Biochemist: The target is a DUF6471 domain-containing protein from Corallincola: MTTDTPPAFDSVIKRLVRTMMAQSGMTYAELSKQLYLQFGTTQLDNNLRSKVNKGKMSADLFIQILSVCKFSVSPEIVKQVIEATQSQ

The starting antibody Fv, numbered sequentially along each chain, is: VH: QVQLQQSGAEVMKPGASVKISCKGTGYTFTKSVMEWVKQRPGHGLERIGEIFAPIDSTNYNEKFRGKATFTADKSSKTAYMQLSSLTSEDSAVYYCARVTPGGILSFYWGQGTSVTVSS VL: DVLMTQTPLSLPVSLGDQASISCRSSQSLDNILGLSFLEWYLQKPGQSPKLLIYKASNRFSGVPDRFSGSGSGTDFTLKISRVEAEDLGVYYCFQRSYTPSTFGGGTKLEIK

Folding the sequences together gives this model.
Amino acid sequence: MTTDTPPAFDSVIKRLVRTMMAQSGMTYAELSKQLYLQFGTTQLDNNLRSKVNKGKMSADLFIQILSVCKFSVSPEIVKQVIEATQSQ
Amino acid sequence: QVQLQQSGAEVMKPGASVKISCKGTGYTFTKSVMEWVKQRPGHGLERIGEIFAPIDSTNYNEKFRGKATFTADKSSKTAYMQLSSLTSEDSAVYYCARVTPGGILSFYWGQGTSVTVSS
Amino acid sequence: DVLMTQTPLSLPVSLGDQASISCRSSQSLDNILGLSFLEWYLQKPGQSPKLLIYKASNRFSGVPDRFSGSGSGTDFTLKISRVEAEDLGVYYCFQRSYTPSTFGGGTKLEIK
């Protein structure tokens, strides 16, 4: 049996992207297509899945994902992300 | 130059299937989106759906799910749309269109393929 | 699905007139970067549609500057400053901000 482990702050990006995709009904295949159409970004669906699972991506890719998913980041979320990076 | 050449007009009986081809030249076929659009006589443009060639991902307007099926043959640079269980409502001109990537969305349209379903 | 409503359905004009066509979406087409993936097409009789405007306000290559697009959110407008005979046909707006992408119903620009 596994026990709950509290989430690490370094996984905030992973959690945000998964939330954006879930709320917009976005699959990795559709995300790959929309990044290409809207920004010319070439990221295959398996590459995107890997980057999300690792919680590691460039800032420009993250902003493009926000735009594709039409996700609004609240000031509270911004504070949480800043505080998480500063607390390392 | 980007050119999209569609297959010729089809006259079909109700209940049959038809396969429309769209051959592209002048661009990288394997890195693009092919859109399919329906236009009935006297009606506006209606999106059927698209295929994203790099991963063979398809997206259909729900109205056309089960009606239309997209495929692509990368070696011949040809996209296909199959329409099944034809009825008179399927009589239309069908267009393929290539979408240019990179934040400048533009379509290069094929010449259209007329499908007539007669009883 | 995002509903695209064009008005008017028919727009009779005299050559040289200014023409204005409206397109309204059922949801905002803006993303967080302020980009609206809205396009305008012209279809002349017996021809394939041709792109005029992309991203709401950008003229496609080779499109005359008498065509201008504007708007954001849910309200978009195509203007033709001086209508010429070659401008006659049916105009469509098309949104690509949401999947599935959708066309407006069309506006026929015709001689009065």

Where do they meet?

Structural biologist: Mainly along a target helix bearing K33, Y36, L37 and Q38, which the heavy-chain loops cover. The light chain reaches toward target S67 and K70. All structures and binding effects here are computed, not measured.

Biochemist: What happens with heavy-chain S32R and G102I plus light-chain Y98V?

Structural biologist: Predicted binding is reduced, with no reliable pose. Originally, heavy-chain S32 grazes target Y36, G102 hydrogen-bonds to it backbone to backbone, and light-chain Y98 rests against target K70. Isoleucine may crowd that close backbone approach.

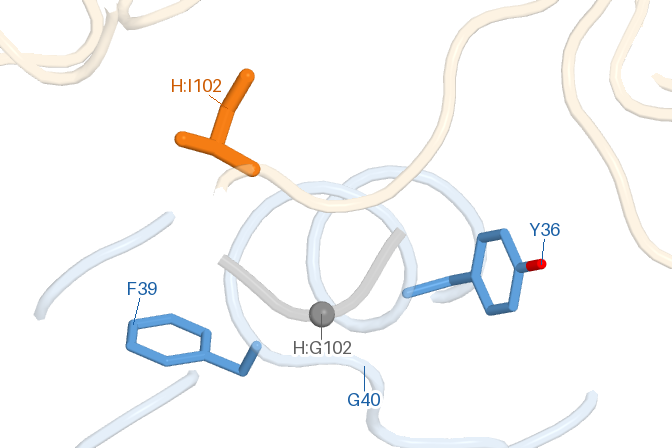
Heavy-chain G102I overlaid on the template's pose near target Y36, F39 and G40, with old side chains gray, new ones orange and target residues blue. The close-ups each come from a single predicted structure, whose polar contacts are dashed; the text counts only contacts that most of the models share.

Biochemist: And heavy-chain E50L and P101L with light-chain F37Y?

Structural biologist: This candidate ranks worse and cannot be placed confidently. Leucine cannot keep heavy-chain E50's salt bridge to target K33. The other replacements alter side chains lying against target Y36 and Q38, so the cause is uncertain.

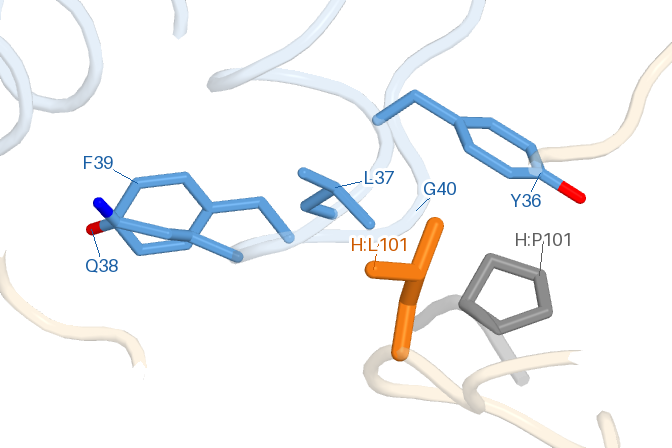
Heavy-chain P101L beside target Y36 through G40.

Biochemist: What about heavy-chain E50Y with light-chain F37I?

Structural biologist: It is less likely to bind, by the model, and its pose is unresolved. Tyrosine removes the charge facing target K33, while isoleucine replaces the ring against target Q38.

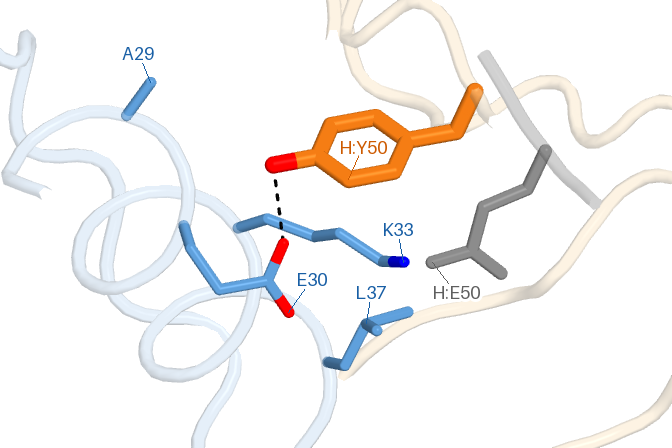
Heavy-chain E50Y near target E30 and K33.

Biochemist: How do heavy-chain S32T and E50M fare with light-chain L33F?

Structural biologist: They bring a predicted loss, again without a dependable pose. Light-chain L33, which contacts target F39 and S67, becomes bulkier. Three different neutral replacements for heavy-chain E50 suggest its charge matters, though none comes alone.

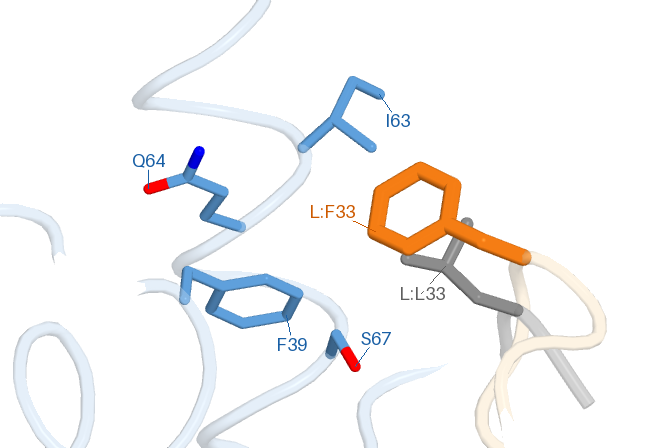
Light-chain L33F near target F39 and S67.

Biochemist: What of heavy-chain K31F and S57D with light-chain I32Y?

Structural biologist: Predicted binding is greatly improved, and this becomes the template. Heavy-chain F31 keeps the lysine's backbone hydrogen bond to target Y36 and adds packing against Y36, T42 and L44, a plausible home for a ring. Heavy-chain P54 also reaches L44. Light-chain Y32 trades target L66 and S67 for S72. The gain comes despite heavy-chain D57 approaching the like-charged target E30, and no replacement can take sole credit.

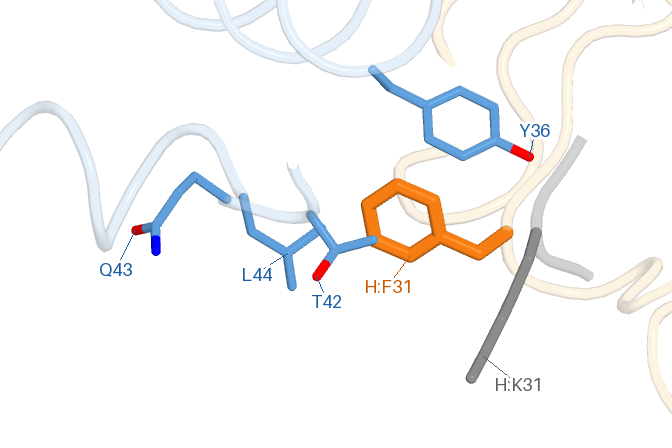
Heavy-chain K31F beside target Y36, T42, Q43 and L44.

Biochemist: And heavy-chain A53L with F107G?

Structural biologist: That ranks worse. Neither position steadily touches the target, before or after. Yet heavy-chain G103 loses its backbone bond to target Q38, and heavy-chain L105 leaves target L37. Removing a ring at the base of CDR-H3 may unsettle that loop.

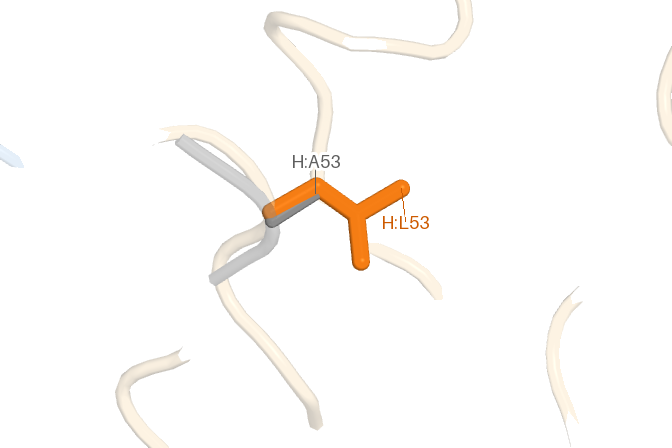
Heavy-chain A53L, with no target residue close enough to draw.

Biochemist: What does heavy-chain F52W do with light-chain S97A?

Structural biologist: The predicted loss is large. Tryptophan keeps the phenylalanine's contacts with target S32 and K33 and adds Y36, while the alanine's backbone hydrogen-bonds to target K70, which serine only brushed. These added contacts leave the loss unexplained.

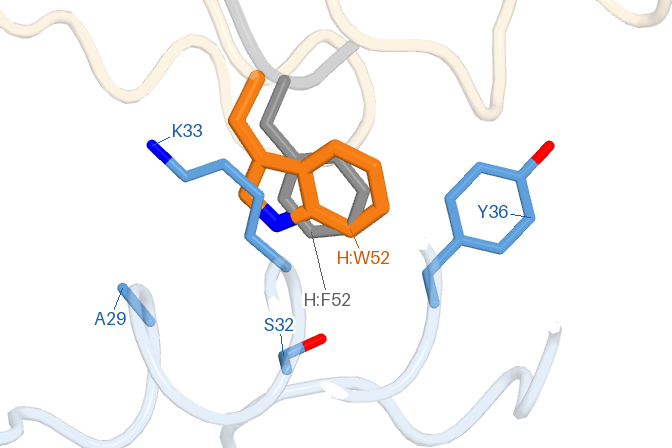
Heavy-chain F52W near target S32, K33 and Y36.

Biochemist: Suppose heavy-chain E50Y accompanies light-chain Y32W?

Structural biologist: Predicted binding is sharply reduced, and no convincing pose emerges. The salt bridge to target K33 is again impossible, and a larger ring replaces the tyrosine against target S72.

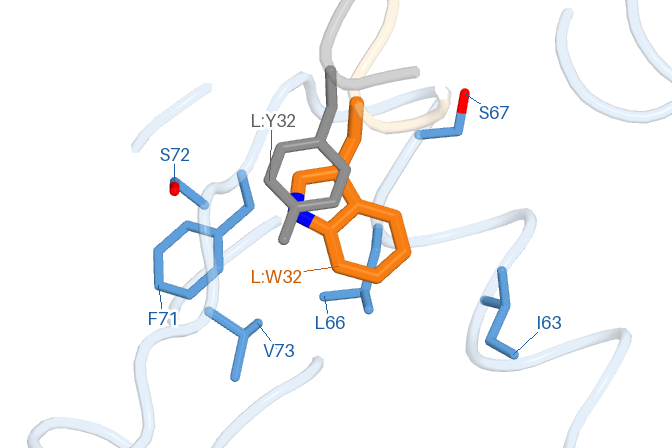
Light-chain Y32W near target L66, S67 and S72.

Biochemist: How about heavy-chain F52W with T100V?

Structural biologist: It ranks far worse. Tryptophan reaches target Y36 but leaves S32, and valine loses threonine's faint touch on target L37. Heavy-chain G103 and L105 also release target Q38 and L37, suggesting a shifted CDR-H3.

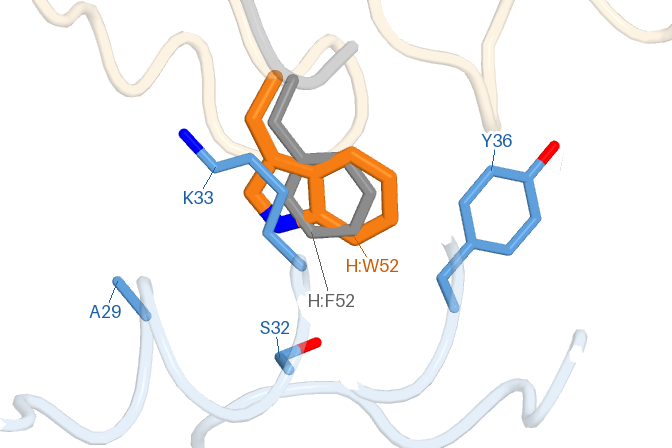
Heavy-chain F52W near target A29, S32, K33 and Y36.

Biochemist: And heavy-chain F52L with light-chain Y32H?

Structural biologist: This candidate is much less likely to bind, by the model, and lacks a trustworthy pose. Both side chains shrink, perhaps giving up packing against target S32, K33 and S72.

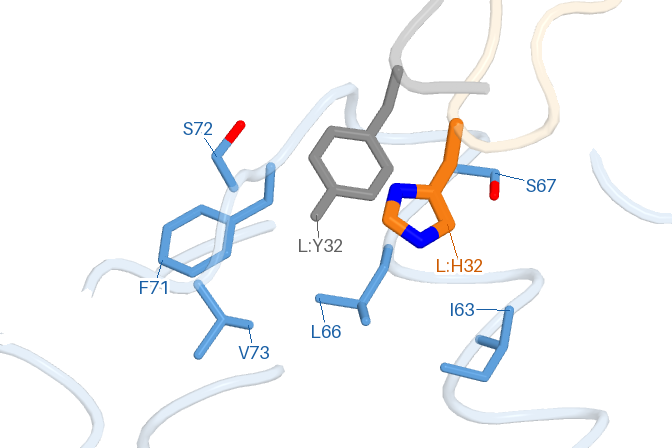
Light-chain Y32H near target L66, S67 and S72.

Biochemist: What follows from heavy-chain P101H, G102L and G103H?

Structural biologist: A large predicted loss. Heavy-chain H101 keeps proline's packing on target Y36, reaches F39 and G40, and adds hydrogen bonds. But both former glycine positions lose their backbone bonds to target Y36, L37 and Q38. Having no side chain probably lets glycine nestle against this helix end.

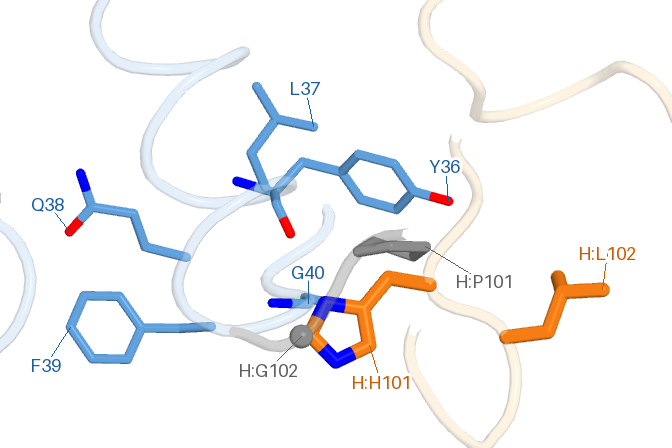
Heavy-chain P101H and G102L beside target Y36 through G40.

Biochemist: And heavy-chain P101V and G102N with light-chain T99S?

Structural biologist: Predicted binding is strongly reduced. Valine retains target Y36 and adds G40, and serine, like threonine, only skims the target. Heavy-chain N102 loses its backbone bonds, as does the unchanged G103, suggesting the glycines work as a pair.

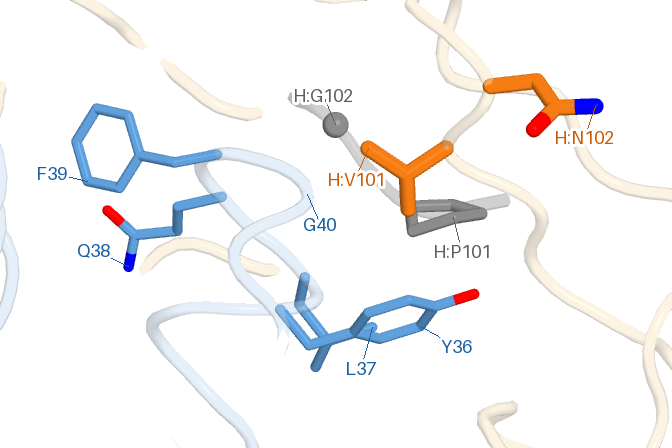
Heavy-chain P101V and G102N beside target Y36 through G40.

Biochemist: Where do heavy-chain F31L, F52W and P101V land?

Structural biologist: They rank much worse, with no credible pose. The template's F31 and P101 both lean on target Y36, and its F52 on target S32 and K33, so much neighboring packing changes at once.

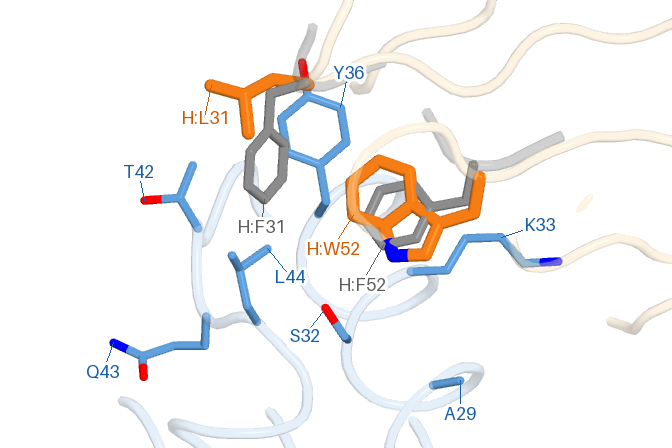
Heavy-chain F31L and F52W near target K33, Y36 and L44.

Biochemist: What about light-chain L35N and R96Q?

Structural biologist: Predicted binding is improved, and both enter the template. Neither position makes steady target contact, before or after, so contacts offer no explanation. An indirect effect on loop shape or charge is possible.

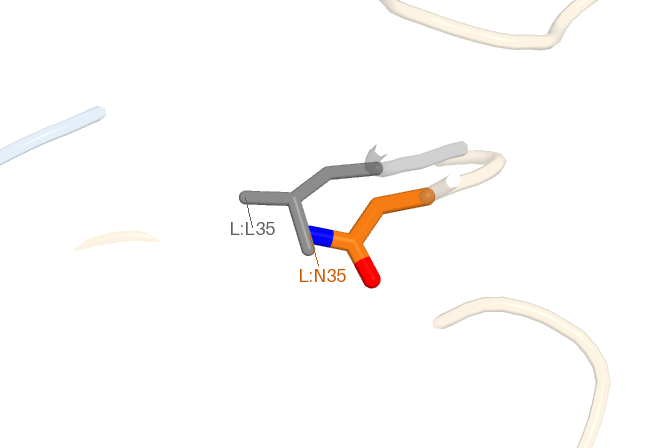
Light-chain L35N, with no target residue close enough to draw.

Biochemist: How does heavy-chain L105P fare with light-chain T99L?

Structural biologist: It ranks far worse. Proline gives up leucine's packing on target L37, and the heavy-chain glycines lose most of their backbone bonds, perhaps because proline constrains the loop. Light-chain L99, like threonine, makes only glancing contact near target E30 and Q34.

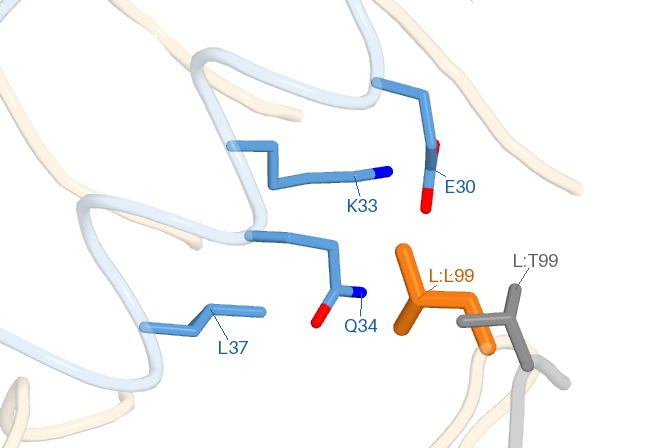
Light-chain T99L near target E30, K33, Q34 and L37.

Biochemist: And heavy-chain P101V and I104E with light-chain T99L?

Structural biologist: Here the predicted loss is large and the pose uncertain. Heavy-chain I104 has no steady target contact, but a charge there might disturb CDR-H3, as might losing the proline against target Y36. Light-chain L99 also removes a hydroxyl near polar target E30 and Q34.

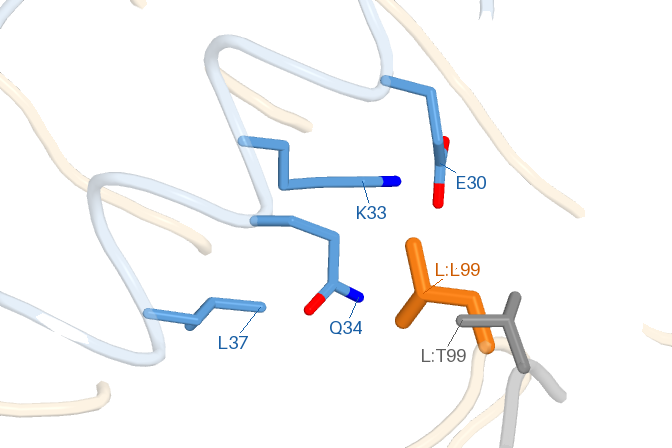
Light-chain T99L beside target E30 and Q34.

Biochemist: What do heavy-chain F31Y and V99I give?

Structural biologist: A predicted gain, making this the template. Tyrosine preserves phenylalanine's contacts with target Y36, T42 and L44 and adds a hydrogen bond to the target Q43 backbone. Isoleucine lies against target L37 as valine did, perhaps more snugly. Either or both could contribute.

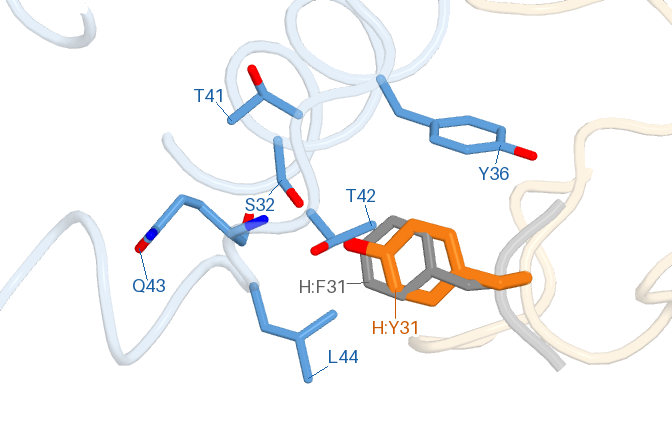
Heavy-chain F31Y near target Y36, T42, Q43 and L44.

Biochemist: And heavy-chain F52E with G102I?

Structural biologist: That is far less likely to bind, by the model, and has no settled pose. Glutamate removes the ring against target S32 and K33, and isoleucine may obstruct glycine's backbone bonds to target Y36 and L37.

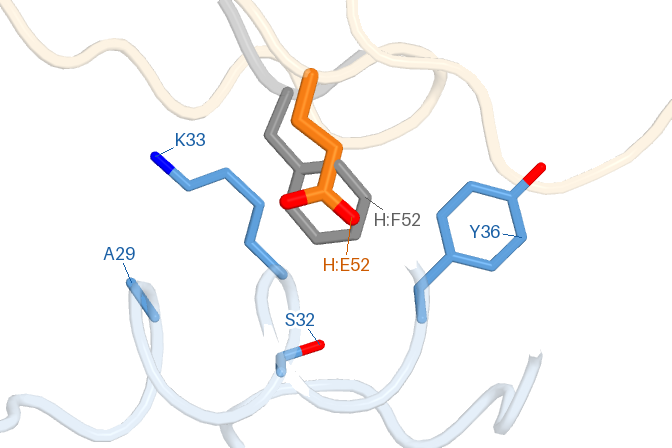
Heavy-chain F52E overlaid on the template's pose near target S32, K33 and Y36.

Biochemist: Which design is best overall?

Structural biologist: The template carrying heavy-chain K31Y, S57D and V99I with light-chain I32Y, L35N and R96Q. It ranks far better than the start, with a confidently predicted interface: VH: QVQLQQSGAEVMKPGASVKISCKGTGYTFTYSVMEWVKQRPGHGLERIGEIFAPIDDTNYNEKFRGKATFTADKSSKTAYMQLSSLTSEDSAVYYCARITPGGILSFYWGQGTSVTVSS VL: DVLMTQTPLSLPVSLGDQASISCRSSQSLDNYLGNSFLEWYLQKPGQSPKLLIYKASNRFSGVPDRFSGSGSGTDFTLKISRVEAEDLGVYYCFQQSYTPSTFGGGTKLEIK

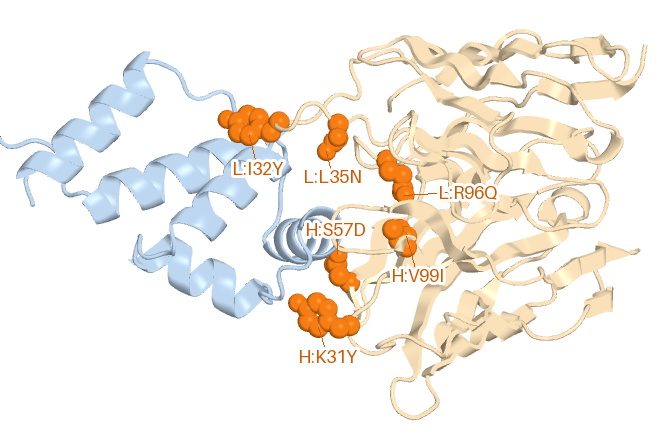
The final complex, target pale blue and binder pale orange, with side chains differing from the start as orange spheres.

Biochemist: So what does this target want?

Structural biologist: The predictions favor an aromatic side chain at heavy-chain 31 against target Y36, T42 and L44, with tyrosine also reaching the Q43 backbone. They favor acidic heavy-chain E50 opposite target K33, with phenylalanine at 52 alongside. In heavy-chain CDR-H3, P101 meets target Y36, G102 and G103 pair with the target backbone, and aliphatic I99 and L105 cover target L37. Light-chain Y32, Y98 and T99 complete the rim at target S67, K70, and E30 with Q34, respectively.

Although replacements always come in groups, the predictions argue against neutralizing heavy-chain E50, swapping F52 even for tryptophan, or giving the two glycines side chains. Extra contacts elsewhere do not appear to compensate for loosening CDR-H3's hold on the helix end.